Substitutions in a nanobody directed at an Imm50 family immunity protein

The target was an Imm50 family immunity protein, with this sequence: MAWASLLHNSEGISAVYGGDVPDLRDVQVHEVALLRDGPTLKIRLDLPGYPEAPPRKWALQGFNTVQVEFSFGALREVLVEGFSVEVRADISVGEEDGRVKLGVSAEGVRIEAVAETFYLSKISAYTDGPSSAL

The binder began as this nanobody, numbered sequentially along its chain: QVQLQESGGGLVQAGGSLRLSCAASERIFDIYFPGWYRQAPGKEREFVATIIGGDYRDYADSVKGRFTISRDNAKNTVYLQMNSLKPEDTAVYYCAATRRLVSKETTYWGQGTQVTVSS

Predicted complex (target, then binder):
């Protein structure tokens, strides 16, 4: 819950989940990227729960998984130790001394960052799991 | 210090177009998210458009499809392309740069540029 209130554009999450925002525990991390512009750290992951009242267009598509991309801009510090084809992580986002701190912890993976900004750069939905066979 | 300077306002007939520019004196948009606001006489200042990060853009419902926000990071400049202008778009347009955290929000404002749309 506390992480969503730290977003610059927190309405992007609250429009989907209302007040029932999932925590960032045991989440599937798909991508971590460092970009010169900003500089920026981006992290793309699946949220651990699907909303009870999803947006209309998602409900019509039968989606079951929400994916987000978070961005941490104007990076001041970044540490990346390890990465893998499978990253199930606990993610912490906090505010300290007027800056945003990111922690990502998974088996063999440790990512830490300090940034001036934290924002939702993408939110989408899809169906995770086997599709119906003909 | 941070200064935001709008330009490109003026008088235009309904259906016309204008392009507003907002030049920053420093690299403010590396940290602060740019936005456009407007204030018509006797009304409160209202949100028009913002661009967050690379390509996430948001618009007020009244301008969707007609206005486009963009940025040029090399020039520290943000633009508002206004097409299909209507008399109700008449206002002073303000550039803003905003950084929002839970405990604190900081916004820098430009001086404003007048846009007048005649019928």

Every structure here, and every rise, fall or lack of change in binding, was computed rather than measured.

1. The first variant made the substitution R100Y in CDR3. The arginine lay against the target's H8 and hydrogen-bonded to its backbone. The model suggested that R100Y left affinity far lower than before. The variant could not be placed reliably on the target, but a rigid ring may have fitted poorly where a flexible, positive side chain had been.

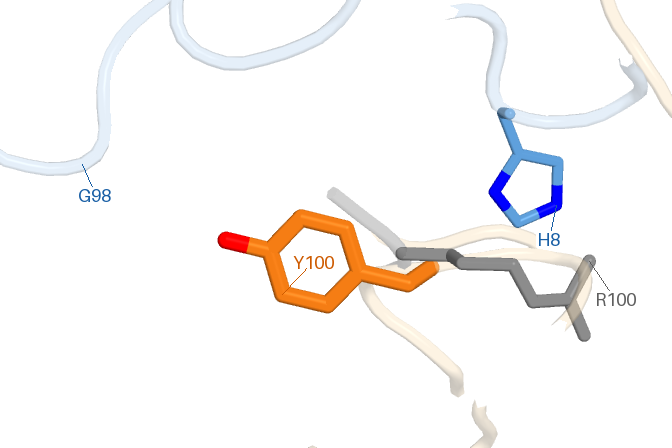
R100Y laid onto the earlier design's pose, with the old side chain in gray, the new one in orange, and target H8 and G98 in blue. Here and below, any dashes link polar atoms that lie close in one sampled model; a bond that most other predictions lack is treated as absent in the text.

2. Next door came R99W. This binder arginine formed a salt bridge with target E116 and hydrogen-bonded to the target backbone at G98 and E116. Predicted affinity worsened sharply, and no dependable binding arrangement emerged. Tryptophan has no positive charge and fewer hydrogen-bond donors, so it probably could not sustain that network.

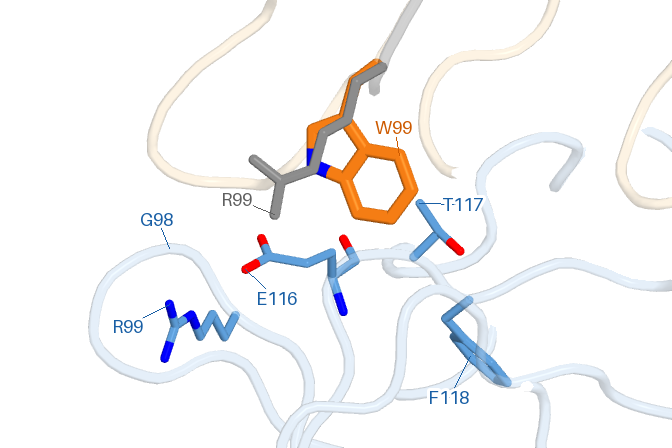
R99W laid onto the earlier design's pose, near target G98, E116 and T117.

3. In CDR2, Y56S replaced a tyrosine that only grazed target N9, L120 and S121. Given this substitution, the binder was expected to bind about as well as before. Serine made no lasting contact, and binder I52 lost its packing against target H8. The tyrosine ring apparently added little, and the starting design was kept.

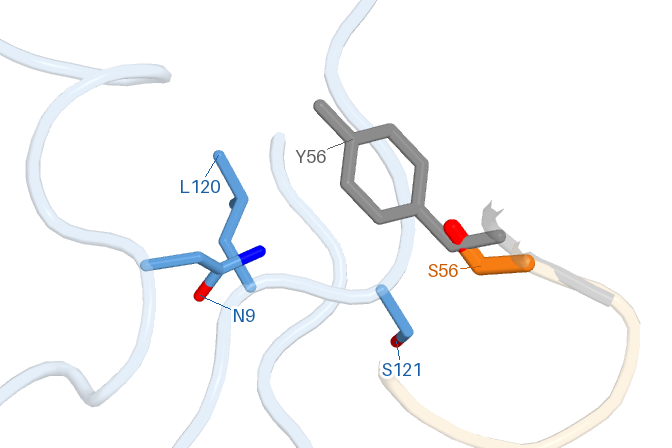
Y56S beside target N9, L120 and S121.

4. T98N changed a CDR3 threonine that rested against target H8. The model put affinity far below that of the starting design and gave no trustworthy complex. Asparagine is more polar and lacks threonine's methyl group, which may have spoiled a close fit with the histidine.

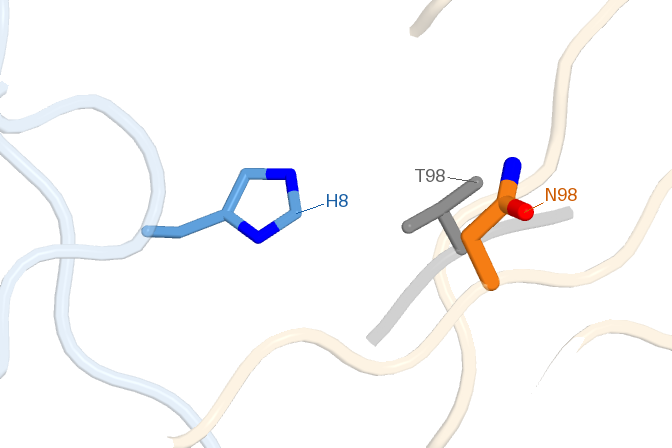
T98N beside target H8.

5. R100E reversed the charge of the binder arginine that held target H8 through packing and a hydrogen bond. Computed affinity fell steeply, and the binder's placement became uncertain. Glutamate cannot donate a hydrogen bond as arginine does, and its charge may have been unwelcome on a surface that included acidic residues.

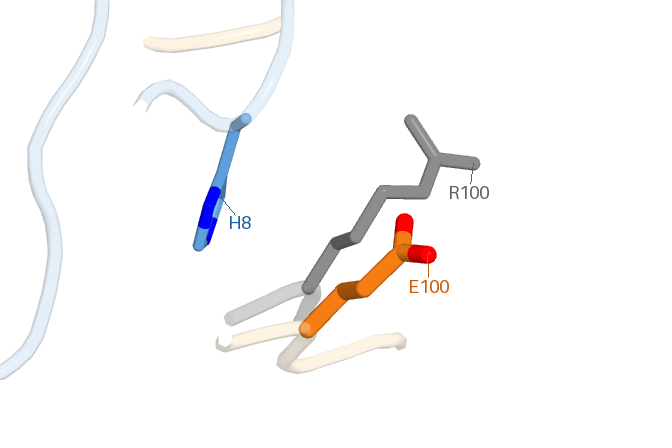
R100E beside target H8.

6. R99L and V102L came together in CDR3. The arginine had bonded to target G98 and E116, while the valine sat against S5 and L6 in a target helix. With both substitutions, the binder was predicted to bind worse. Its new contacts could not be established. Losing the salt bridge was a plausible cause, though the two effects could not be separated.

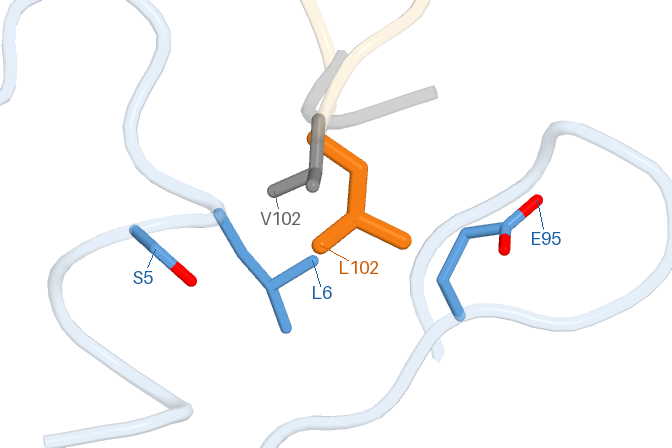
V102L beside target S5, L6 and E95.

7. Y56L put leucine in place of the CDR2 tyrosine that brushed target N9, L120 and S121. The model suggested that this left affinity higher than before, and the variant became the best design so far. Leucine touched the same residues just as lightly, so the contacts did not explain the gain.

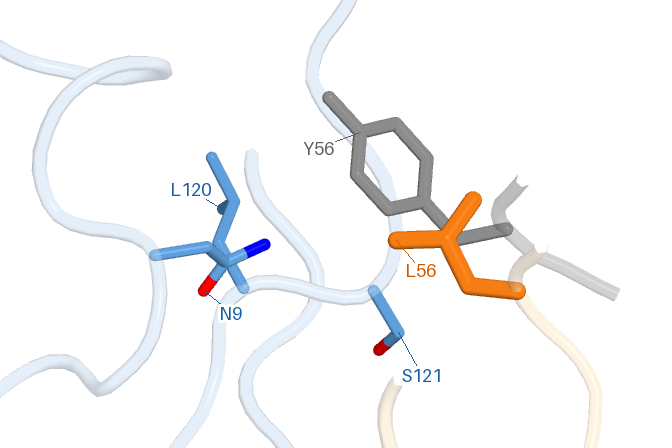
Y56L beside target N9, L120 and S121.

8. On top of Y56L came G54S and R100K. The CDR2 glycine had skimmed target Y119, and the CDR3 arginine had packed against and bonded to target H8. Predicted affinity improved, and both substitutions were carried forward. Serine lightly touched target D37 and Y119. Lysine kept the packing on H8 without arginine's hydrogen bond, and binder L101 lost its packing against target E95. Neither substitution could be credited alone, but a flexible, positive side chain seemed to suit position 100.

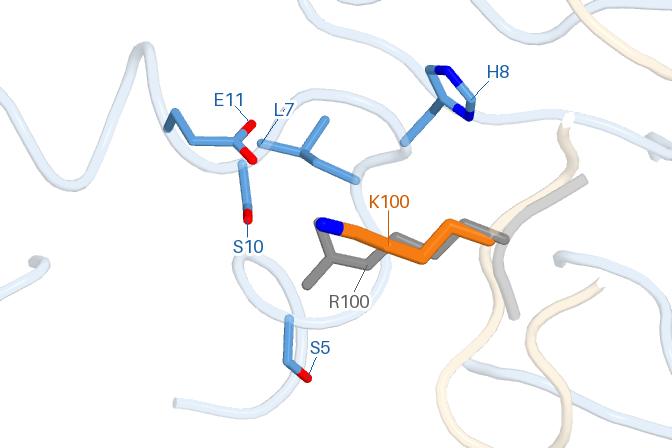
R100K among target S5, L7, H8, S10 and E11.

9. L101N replaced a CDR3 leucine that leaned on target G98. With asparagine there, the binder was expected to bind worse than the best design so far. The new residue only skimmed target E95 and G98. Binder S103 lost its hydrogen bonds to E95, while binder V102 gained packing against it. A polar amide was probably a poor stand-in for leucine's nonpolar surface.

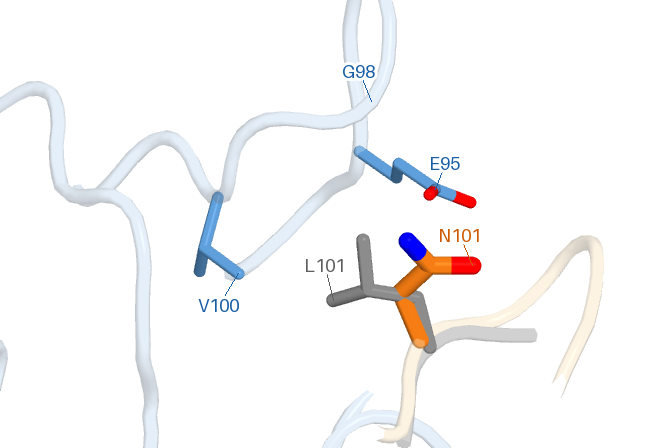
L101N beside target E95, G98 and V100.

10. V102K changed the binder valine that touched target L6 and, through its own backbone, hydrogen-bonded to target E95. The model left affinity about where it was, and the substitution was not kept. Lysine still lay against L6, but binder residues 102 and 103 lost their hydrogen bonds to E95. New contacts may have compensated: binder S54 and L101 packed against target D37 and E95 respectively, and binder K100 bonded to target S10.

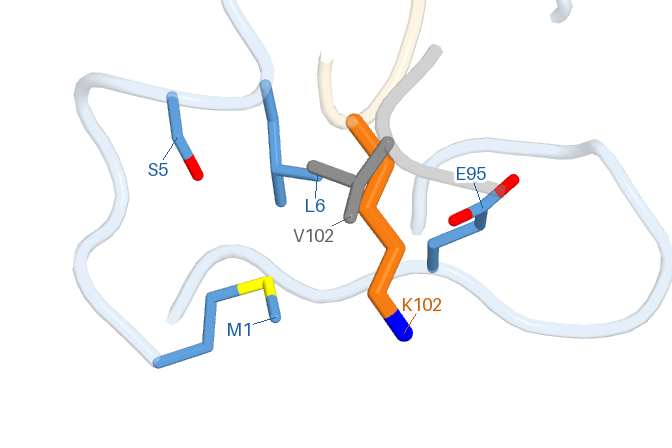
V102K beside target M1, S5, L6 and E95.

11. In CDR1, F33D replaced a phenylalanine nestled against target H8, T117 and Y119. Computed affinity worsened greatly, with no convincing placement for the variant. A short, charged aspartate is costly to bury and probably could not replace the broad face of the ring.

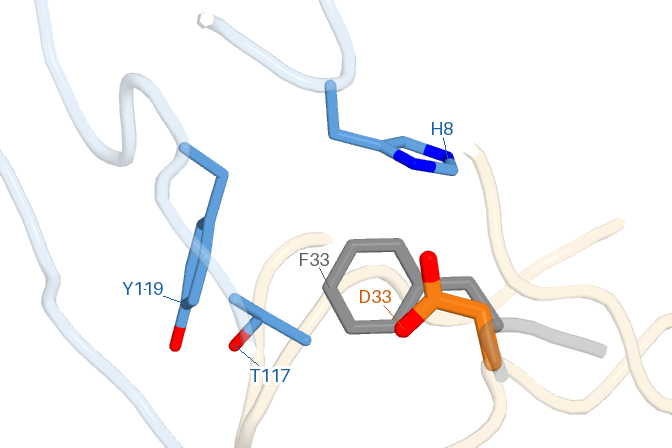
F33D beside target H8, T117 and Y119.

12. S103I altered a CDR3 serine that hydrogen-bonded to target E95 through both side chain and backbone. Given isoleucine, the binder was predicted to bind less well. The new residue had no stable partner, and binder I52 lost its packing against target N9. Binder L101 and V102 gained packing against E95, and the backbone of binder S54 bonded to target Y119, but these gains apparently did not cover the losses.

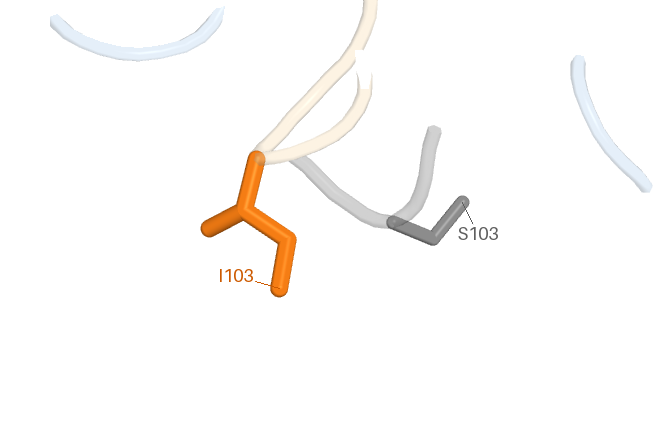
S103I, with the old binder laid onto the new pose and no target residue close enough to be drawn.

13. V102G removed the side chain of the binder valine that met target L6 and made a backbone hydrogen bond to target E95. The model suggested higher affinity than before, making this the best design so far. Glycine only brushed target S5 and L6, and binder S103 lost its bonds to E95. However, binder L101 traded target G98 for packing against the target's L6, E95 and R99. Glycine's flexibility may have let the loop seat that leucine better.

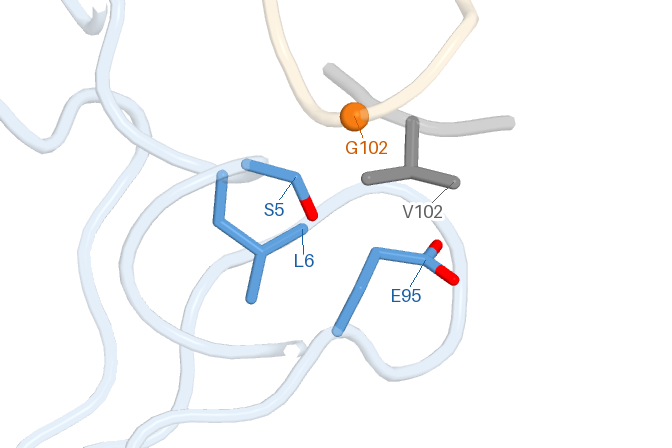
V102G beside target S5, L6 and E95.

14. K100H replaced the CDR3 lysine, which by then both lay against target H8 and bonded to it through its own backbone. Predicted affinity declined. Histidine kept the packing on H8 and hydrogen-bonded to the backbone of target L7, while binder S54 gained a backbone bond to target Y119. The contacts gave no clear explanation, though histidine is shorter, stiffer and mostly uncharged.

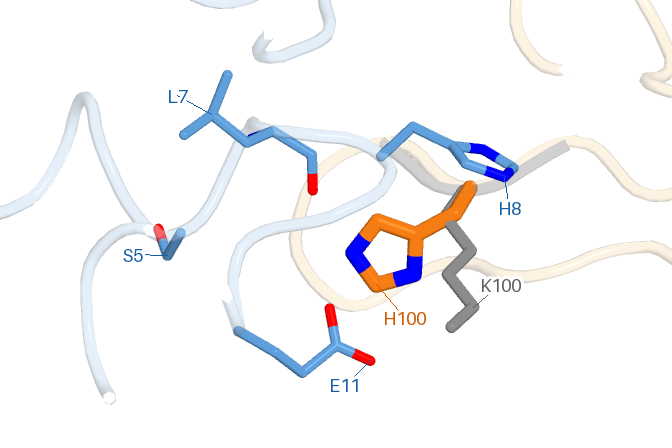
K100H among target S5, L7, H8 and E11.

15. D30Y in CDR1 was paired with R99P in CDR3. The aspartate made only glancing contact with target G38, A74 and T117, whereas the arginine bonded to target G98 and E116. With this pair, the binder was expected to bind far worse, and its position on the target was unresolved. Proline removes the charge and constrains the backbone, making it the likelier cause, but D30Y was never tested alone.

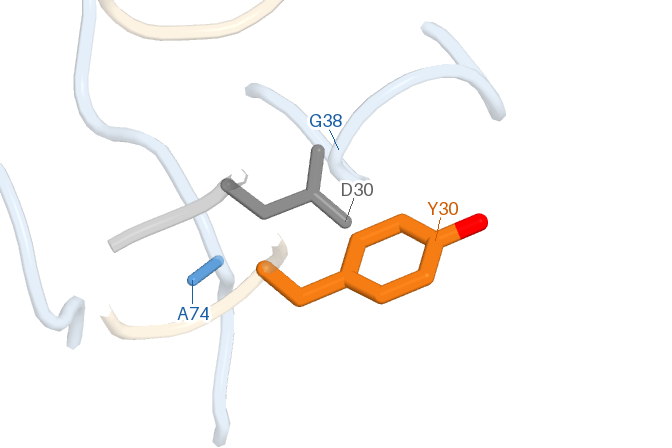
D30Y beside target G38 and A74.

16. G102S added a small side chain to the CDR3 glycine that grazed target S5 and L6. The model suggested that this left affinity lower than before. Serine lightly touched those residues and target E95. Binder L56 gained packing against target Y119 and S121, but binder L101 lost its hold on target L6. That fitted the idea that glycine had helped to position its neighbour.

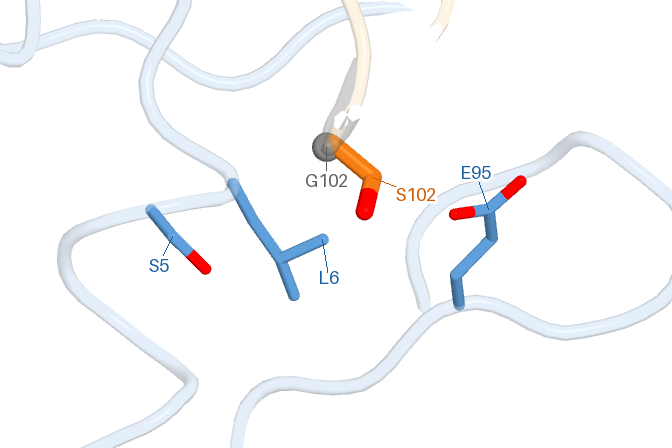
G102S beside target S5, L6 and E95.

The best design overall was variant 13, which carried G54S, Y56L, R100K and V102G. It was predicted to bind far better than the starting design, and its interface was modelled with confidence.

Its sequence was: QVQLQESGGGLVQAGGSLRLSCAASERIFDIYFPGWYRQAPGKEREFVATIIGSDLRDYADSVKGRFTISRDNAKNTVYLQMNSLKPEDTAVYYCAATRKLGSKETTYWGQGTQVTVSS

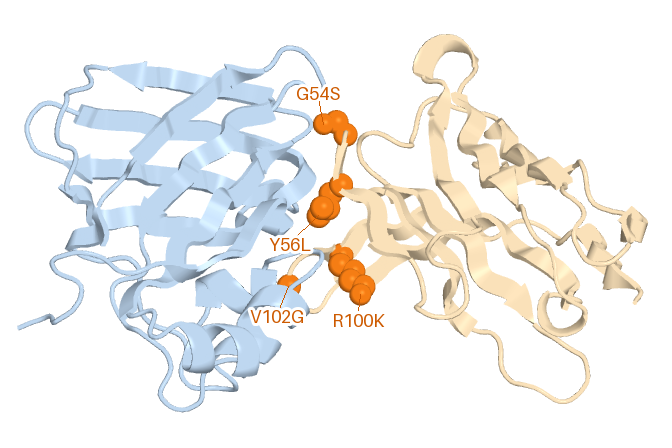
The whole final complex, with the target in pale blue, the binder in pale orange, and side chains that differ from the start as orange spheres.

The predictions favored a binder that surrounded the target's H8 loop and reached the strand bearing E116, T117 and Y119. An aromatic F33 and a nonpolar I52 on the binder each spanned target H8 and Y119, while binder I31 lay against target E116. In CDR3, the favored side chains were a compact threonine at 98, an arginine at 99 to pair with E116, and a flexible, positive residue at 100 alongside H8. A nonpolar leucine at 101 did best with glycine beside it at 102, where it could reach the target's L6, E95 and R99. At the edge of the site, the predictions preferred leucine at binder position 56 and accepted serine at 54, though that serine was only introduced together with R100K.

The changes to avoid, on these predictions, were an acid at binder position 33 or 100, a ring at 100, asparagine at 98 or 101, and loss of the arginine at 99. Serine also fared better than isoleucine at 103, although its hydrogen bonds to target E95 were absent from the best design.